The binder covered a mostly helical surface of its target, where leucine, alanine and aromatic side chains lay between loops and a few charged residues. That target was the TetR/AcrR family transcriptional repressor of the nem operon, and the binder was a 65-residue minibinder.

The target sequence was: MRASHAANVIEVDAFYAHFASKQELQEAAVAYGQAVSLGRVQRCDTKKGKRSYADQYLSPWHRDNPGDGCTMAALGQEVARSTPELKGVFEQGLEEYLSAMGGNWKEAIFQTAAMIGGVVLARAVQDPQFSDEILMSVRQKLS

The starting design was: NSSINSNSKNFMVLPVYKYLSEHKGVEFTEEEEEEVRRILEIDDKDEAMDEMYELVLRIEERLAQ

A model of the two together, with the target as the first chain:
């Protein structure tokens, strides 16, 4: 194994598994984004950490920076209109995310849906005071 | 990469850029990064993603040399 494979050449060896289609590239990108989100949840391994995570999720920063935030909140609607293969990738990532949230499975579903829904609605409204109210209301209910 | 706008209208283009740069360790040239910025401004999401895929093929070709 050449040393250059560790950073650039091994990563570039992906050109031999190169993306035969736009769909394969999209699938890889979604899988990666969800792995990043999973990592964020996994690093919050206490109940206080999980509450802090929800507060940061439902924050003005996350509302205003969709490209640097949760892939599920940013891409969920696009995935819903996409292929069964992309939906499958999204579904697997969601299942892993819900497992990492811990606790009761149905409560994890509710909390995740509330966080995503809160951020999506807060992004969609024009009035900044109403947008802040949406974030605060969901955050308060989840505490 | 500080010049790549996270508030882009083209949701799939940015995730692809992040996947390649962060996970695959691809170092985009200045010309390639300028192309990503242009593609992020394309309103039609399908057109934007088609252009991004073509850019990726060119990057793969460059890196294979």
């Amino acid at each position: 194994m050449r040393a250059s494979h560790a950073a650039n050449v091994i990563e570039v060896d992906a050109f031999y598994a190169h993306f035969a289609s736009k769909q394969e590239l999209q699938e890889a990108a979604v899988a990666y984004g969800q792995a990043v989100s999973l990592g964020r949840v996994q690093r919050c391994d206490t109940k206080k950490g999980k509450r802090s995570y929800a507060d940061q999720y439902l924050s003005p920063w996350h509302r205003d920076n969709p490209g640097d935030g949760c892939t599920m909140a940013a891409l969920g609607q696009e995935v819903a209109r996409s292929t069964p293969e992309l939906k499958g990738v999204f579904e697997q990532g969601l299942e892993e995310y819900l497992s990492a949230m811990g606790g009761n499975w149905k409560e994890a579903i509710f909390q995740t849906a509330a966080m995503i829904g809160g951020v999506v609605l807060a992004r969609a409204v024009q009035d900044p005071q109403f947008s802040d109210e949406i974030l605060m209301s969901v955050r308060q209910k989840l505490s | 990469n500080s010049s790549i706008n996270s508030n882009s209208k083209n949701f799939m283009v940015l995730p692809v850029y992040k996947y390649l740069s962060e996970h695959k360790g691809v170092e985009f040239t200045e010309e390639e990064e300028e192309e990503v910025r242009r593609i992020l401004e394309i309103d039609d999401k399908d057109e934007a993603m088609d252009e991004m895929y073509e850019l990726v093929l060119r990057i793969e070709e460059r890196l294979a040399q």

At the outset, the binder's first helix lay across target residues Leu25, Tyr32 and Leu75, while its third helix met the target's stretch from Phe15 to Gln26. A script chose the substitutions, and each trial applied them to the running best. All structures were computed, and the effects were judged from interface scores rather than by experiment.

The first trial, D46Y in the third helix, made no real difference to the score. The binder's Asp46 had only grazed target Lys22, and the tyrosine found no lasting partner. Elsewhere, binder Ala64 picked up a contact with target Tyr16, with no evident benefit. The starting design remained the running best.

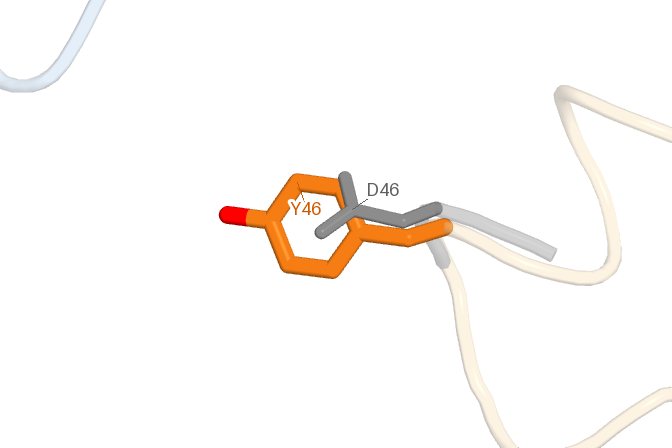
D46Y is shown with the old side chain gray and the new one orange; target residues, blue in close-ups, are too distant to appear here. Only one of the repeated predictions is pictured each time, with dashes for its possible hydrogen bonds; some don't hold up in repeat predictions, and the text doesn't count them.

Trial 2 combined Y19W in the first helix with D46W, and the result was a large predicted loss. The binder's Tyr19 had rested against target Phe19, Leu25, Ala28, Ala29 and Tyr32, and tryptophan met those same residues. Binder Trp46 merely brushed target Lys22 and Gln26. The bulkier ring at position 19 may have fitted poorly, but the contacts did not explain the loss, and neither substitution was tested alone. Both were dropped.

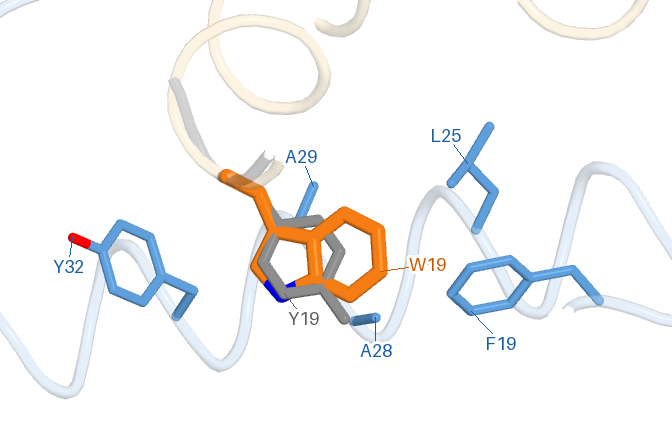
Y19W is shown among target Phe19, Leu25, Ala28, Ala29 and Tyr32, with the old binder overlaid on the new pose.

With L57K and E60K in the third helix, trial 3 ranked about level with the running best. Binder position 57 lost its faint contact with target Phe19. The binder's Glu60 had leaned on target Phe15 and hydrogen-bonded to His18, whereas lysine lay against the target's Phe15, Tyr16 and Phe19. One set of contacts seemed to stand in for another, and the pair was not kept.

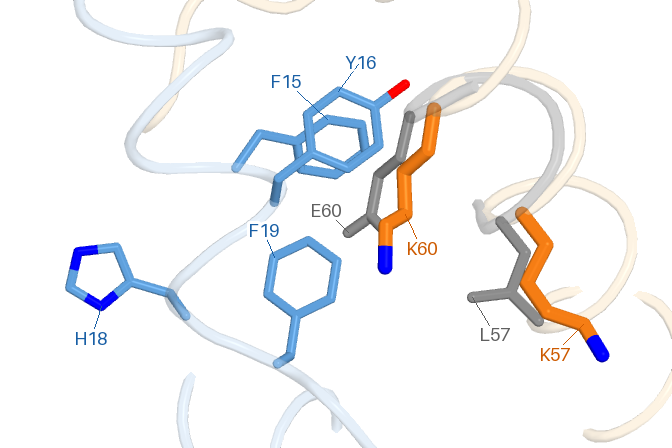
E60K and L57K appear beside target Phe15, Tyr16, His18 and Phe19.

Trial 4 introduced G25V and E27A, leaving the score essentially unchanged. Both sat in the loop after the binder's first helix, and neither position held a steady contact with the target before or after. The added hydrophobic character apparently had nothing to engage, so the starting design stayed.

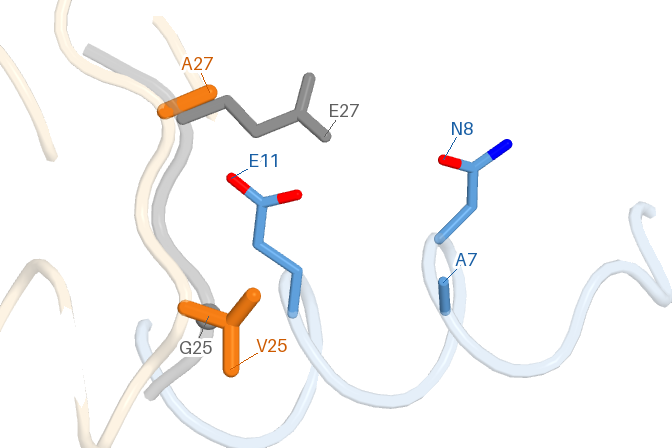
G25V and E27A are drawn with target Ala7, Asn8 and Glu11.

In trial 5, F11P gave a predicted gain. The binder's Phe11 had rested on target Leu75 and Glu78, and proline kept both partners, so the contacts alone offered no explanation. Position 11 lay near the start of the first helix, where proline's constrained backbone is often well accommodated, and it may have helped to set that end of the helix. The design carrying F11P became the running best.

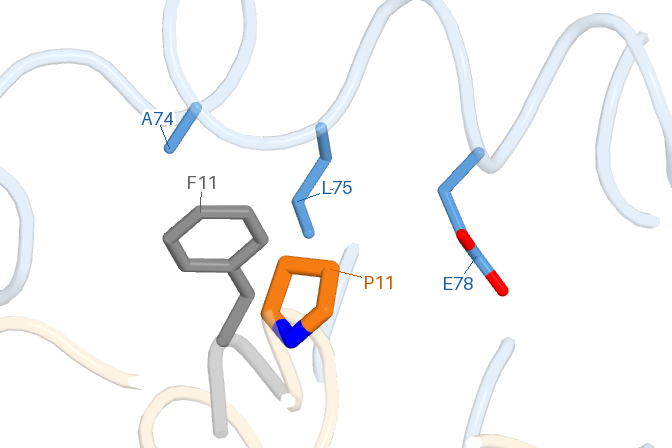
F11P is shown next to target Ala74, Leu75 and Glu78.

Trial 6 paired M12L in the first helix with Y53L in the third and was far inferior by the score. At binder position 12, leucine retained target Gln26 and Leu75 but exchanged Val30 for Glu78. The binder's Tyr53 had hydrogen-bonded to the backbone of target Phe19, Ala20 and Ser21 while lying against Phe19, Ser21 and Lys22. Leucine, which has no hydroxyl, kept only the contact with Ser21. A salt bridge also appeared between binder Asp46 and target Lys22. Losing the tyrosine was a plausible cause, although M12L could have contributed, and both were discarded.

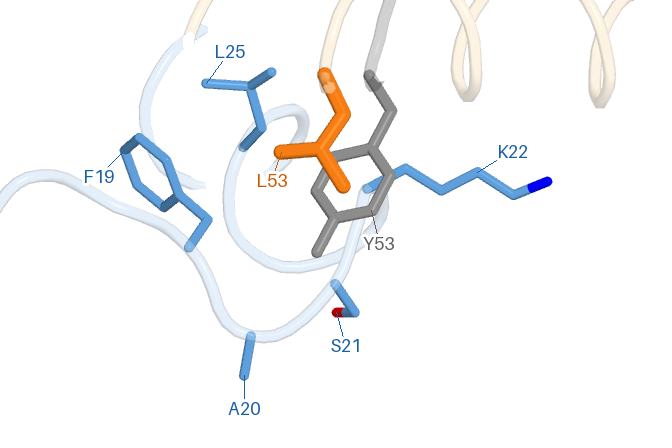
Y53L appears with target Phe19, Ala20, Ser21, Lys22 and Leu25.

L14S, in trial 7, brought neither a predicted gain nor a loss. Leu14 on the binder's first helix had pressed against Gly67 in a target loop, and the smaller serine scarcely reached it. That side-chain contact therefore seemed to contribute little. The running best kept its leucine.

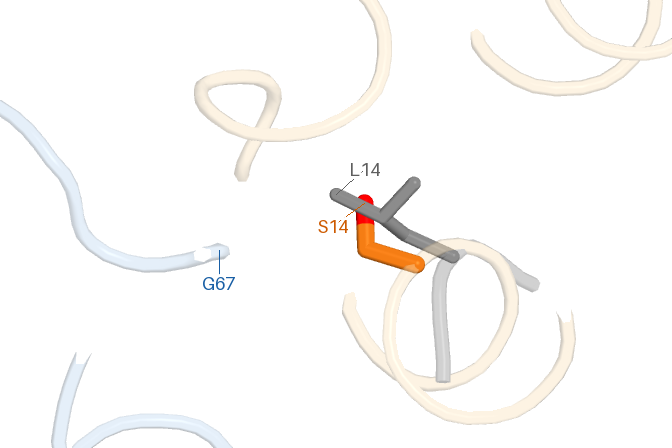
L14S is drawn beside target Gly67.

Trial 8 made M49R in the third helix, and the design was less likely to bind, by the model. The binder's Met49 had nestled against target Lys22 and Gln26. Arginine still met Gln26, but it placed a positive charge close to the lysine, so repulsion was a reasonable explanation. Elsewhere, binder Tyr53 lost its hydrogen bonds to the backbone of target Ala20 and Ser21, while binder Met12 gained target Glu78. Methionine stayed at position 49.

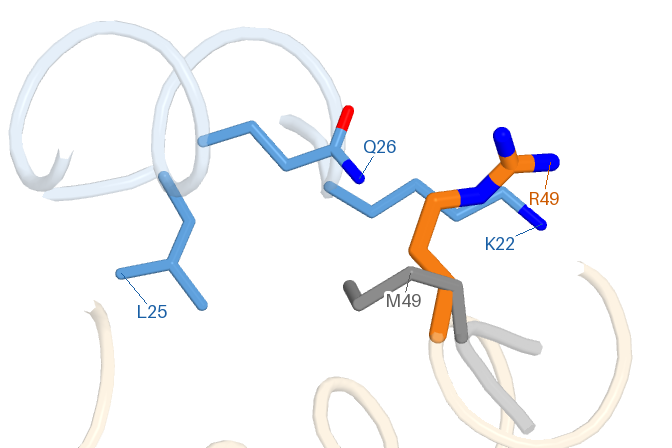
M49R is shown with target Lys22, Leu25 and Gln26.

The score held steady in trial 9, which tested N7T. In the loop before the binder's first helix, asparagine and threonine each rested against target Pro66. One small polar residue evidently served as well as the other, and the substitution was not adopted.

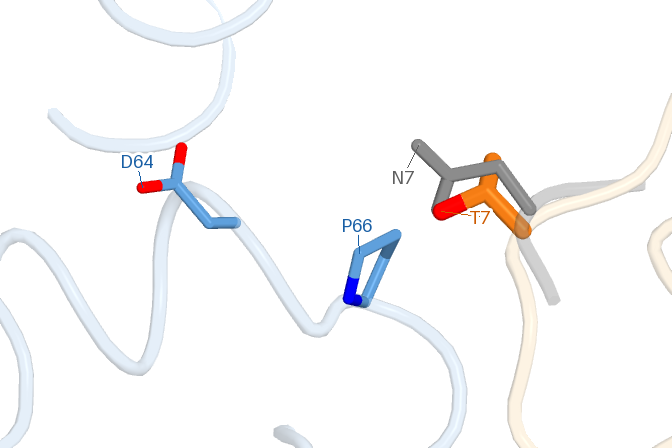
N7T appears near target Asp64 and Pro66.

Trial 10, E60D, ranked about the same as the running best. In that design, binder Glu60 touched target Tyr16 and hydrogen-bonded to the backbone of target Phe19. The shorter aspartate stayed against Tyr16 and bonded to that residue's backbone instead. Binder Tyr53 again lost its bonds to target Ala20 and Ser21, this time at no clear cost, which suggested that their loss alone had not accounted for the M49R result. Glutamate was retained.

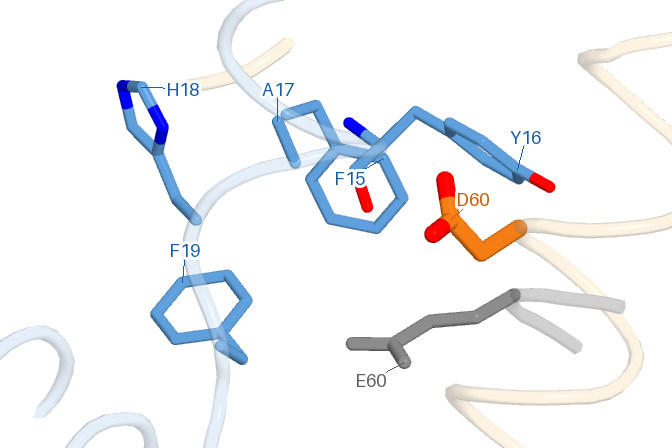
E60D is drawn alongside target Phe15, Tyr16, Ala17, His18 and Phe19.

Y19V and M49T came together in trial 11, and the design ranked far worse. Binder Val19 kept target Ala28 and Tyr32 but no longer reached Phe19 or Ala29, and binder Thr49 kept target Lys22 without Gln26. The binder also shifted. Its Pro11 moved from target Glu78 to Ala74, its Met12 and Pro15 reached target Ala29, and its Met12 and Leu14 let go of target Val30 and Gly67, respectively. Shrinking side chains on both helices may have unseated it, though their separate effects were unknown. Neither was carried forward.

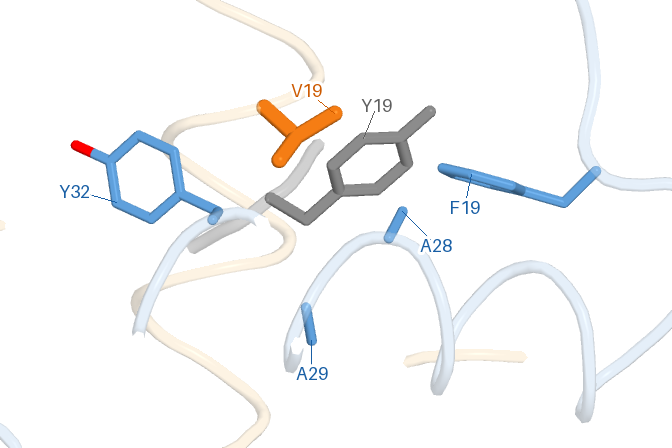
Y19V is shown among target Phe19, Ala28, Ala29 and Tyr32.

Trial 12 placed V56W in the third helix and left the design about as likely to bind, by the model. The binder's Val56 had touched only target Leu25. Tryptophan added target Ala17 and Phe19, along with a hydrogen bond to the Ala17 backbone. There was evidently room for a large ring, but additional contacts did not guarantee a better ranking, and valine stayed.

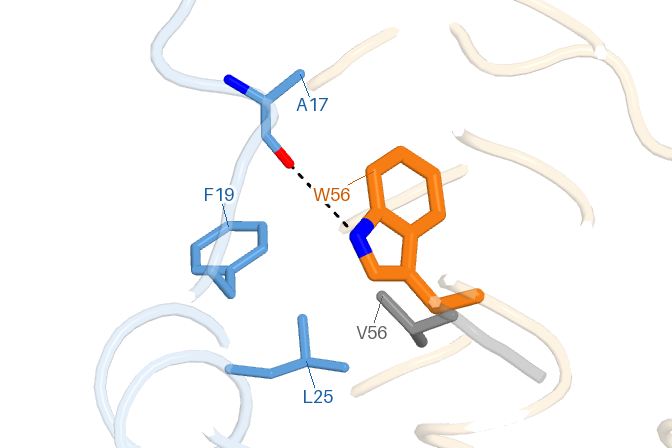
V56W appears with target Ala17, Phe19 and Leu25.

In trial 13, Y19F with E60M was comparable to the running best by the score. Phenylalanine preserved the tyrosine's partners and added target Leu25. Methionine gave up the glutamate's contact with target Tyr16 and its backbone hydrogen bond, settling on target Phe15. The binder moved, bringing its Val56 to target Phe15 and its Leu57 to target Tyr16. The hydroxyl at binder position 19 appeared dispensable, at least in this pairing. The running best was unchanged.

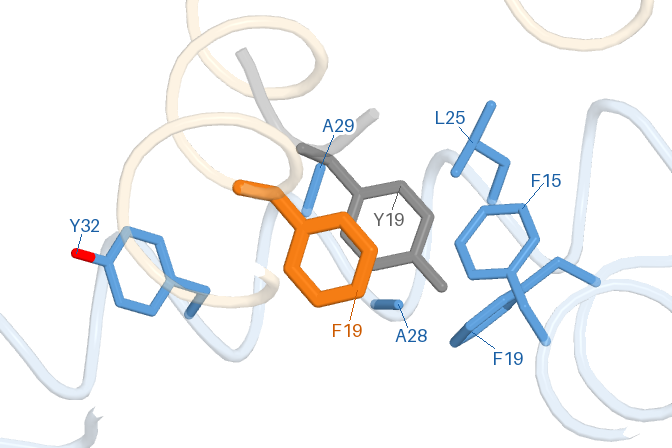
Y19F is drawn with target Phe15, Phe19, Leu25, Ala28, Ala29 and Tyr32.

Trial 14 brought V16A and Y19I into the first helix, for a predicted loss. Binder Ala16 held on to target Leu25 but lost Ala29, and binder Ile19 reached only target Ala28 and Tyr32. The binder shifted, with several of the same contact changes as in trial 11, and its Pro15 left target Leu75. Trimming two neighbouring side chains may have left this face of the helix underfilled, but the loss could not be assigned to either. Both were set aside.

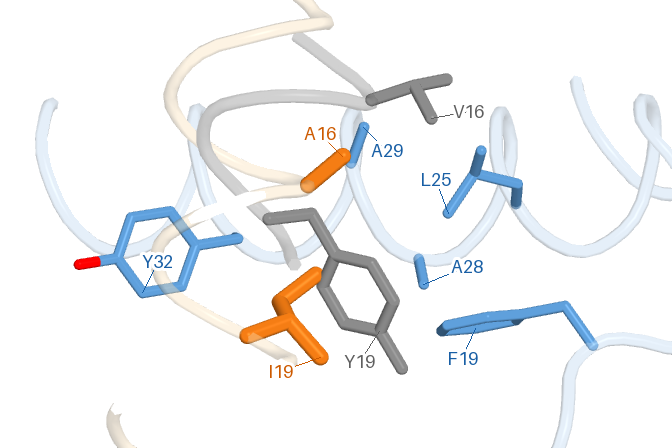
Y19I and V16A are shown against target Phe19, Leu25, Ala28, Ala29 and Tyr32.

H23G and K24L, at the end of the first helix, made trial 15 superior by the score. The binder's His23 had leaned on target Tyr32, which glycine hardly touched, and position 24 traded a glancing contact with target Ala17 for one with Val9. Binder Glu22 lost its hydrogen bond to target Tyr32 and approached the like charge of target Asp68, while binder Pro11 left target Leu75. These contacts did not explain the gain. Glycine may have suited the end of the helix, but neither substitution was isolated. Both joined F11P in the running best.

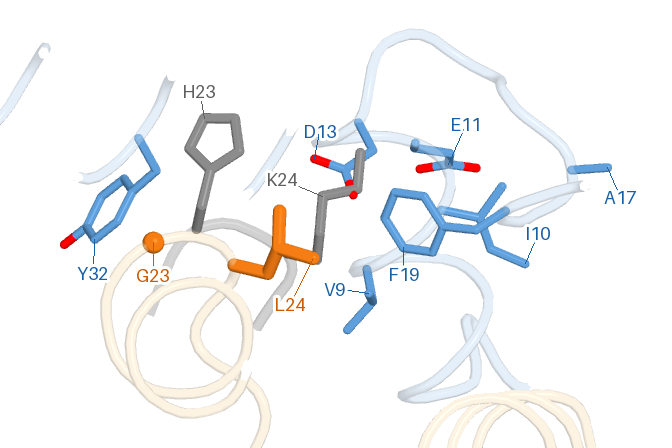
K24L and H23G appear with target residues including Val9, Ala17, Phe19 and Tyr32.

Trial 16 tested L14Y, with no appreciable change in rank. Tyrosine kept the leucine's contact with target Gly67 and added a hydrogen bond to target Asp68. Binder Asn7 met target Pro66 and binder Glu22 regained its bond to target Tyr32, while binder Tyr19 lost target Leu25. Taken with L14S, this suggested that position 14 tolerated very different side chains. Leucine remained.

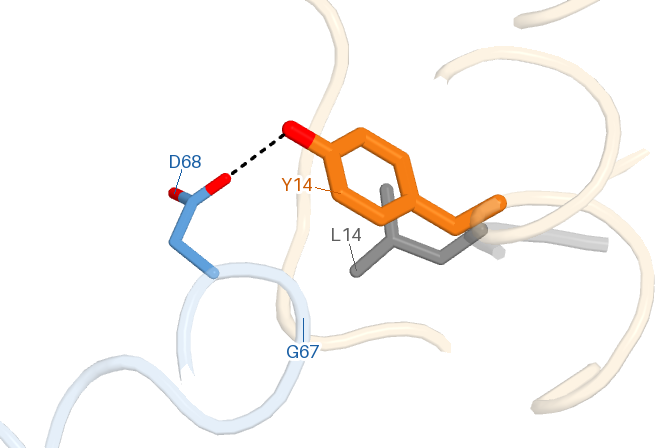
L14Y is drawn beside target Gly67 and Asp68.

With P15L in trial 17, the design became more likely to bind, by the model. Pro15, within the binder's first helix, had touched only target Leu75, whereas leucine spanned target Ala29, Val30 and Leu75. It probably filled this hydrophobic patch more fully, and removing a proline from inside a helix may also have helped the backbone. Nearby, binder Ser6 regained a backbone hydrogen bond with target Gly67, binder Asn7 met target Pro66, and binder Pro11 switched from target Glu78 to Leu75. The binder's Tyr19 and Glu22 drew away from target Leu25 and Tyr32, respectively. P15L was carried forward.

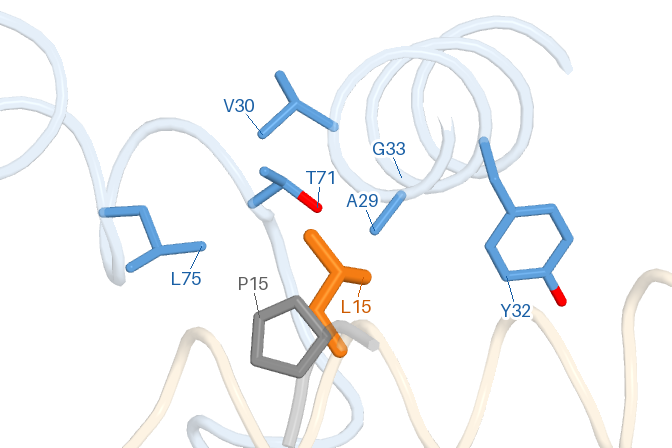
P15L is shown among target Ala29, Val30, Tyr32, Gly33, Thr71 and Leu75.

Trial 18 made Y19D and ranked on a par with the running best. Aspartate retained target Ala29 and Tyr32 but gave up Phe19 and Ala28. The contacts did not explain why a small charged residue was tolerated on so nonpolar a surface. Perhaps binder Leu15 now supported the helix, or perhaps the earlier losses involving position 19 owed much to the accompanying substitutions. Tyrosine was kept.

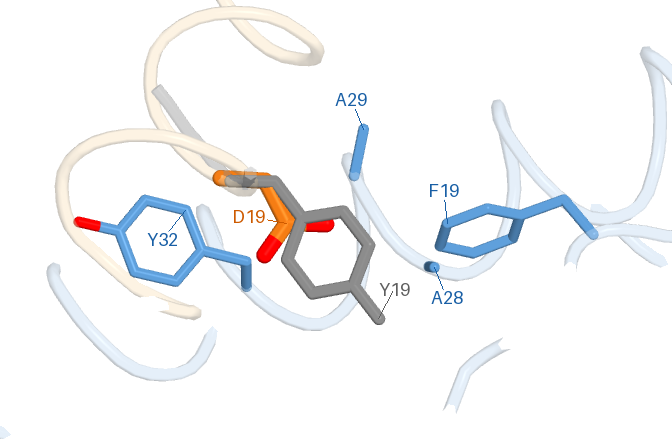
Y19D appears with target Phe19, Ala28, Ala29 and Tyr32.

The best design overall was that of trial 17, carrying F11P, P15L, H23G and K24L. It ranked far better than the start, and its interface was predicted with confidence.

Its sequence was: NSSINSNSKNPMVLLVYKYLSEGLGVEFTEEEEEEVRRILEIDDKDEAMDEMYELVLRIEERLAQ

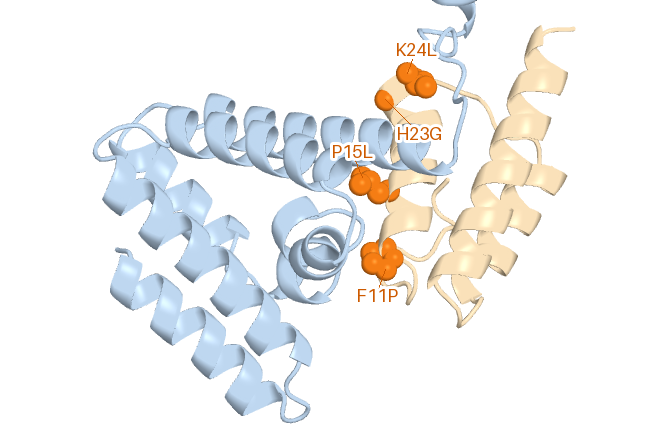
The whole final complex is shown with the target pale blue, the binder pale orange and the side chains that differ from the start as orange spheres.

What the predictions favored was a first helix with a hydrophobic face, in which binder Met12, Leu15 and Val16 covered target Leu25, Ala29, Val30 and Leu75. Single substitutions supported leucine at position 15 and proline at 11. Gly23 and Leu24 were favored as a pair, and in the final model binder Leu20, Leu24, Val26 and Leu63 gathered around target Phe15. On the third helix, the preferred design kept a long, uncharged Met49 beside target Lys22, and Tyr53 offered both a ring and a hydroxyl to the target's loop from Phe19 to Ser21. Salt bridges from binder Lys18 to target Asp68 and from binder Asp50 to target Lys22 persisted, though they were never tested.

The predictions argued against a positive charge at binder position 49, against replacing Met12 and Tyr53 together with leucines, and against the paired tryptophans at 19 and 46. They also disfavored shrinking position 19 together with 16 or 49, although a ring at 19 was not essential in the final design. Binder positions 7, 14, 56 and 60 accepted other side chains with little effect, and an extra hydrogen bond at 14 or 56 brought no predicted gain.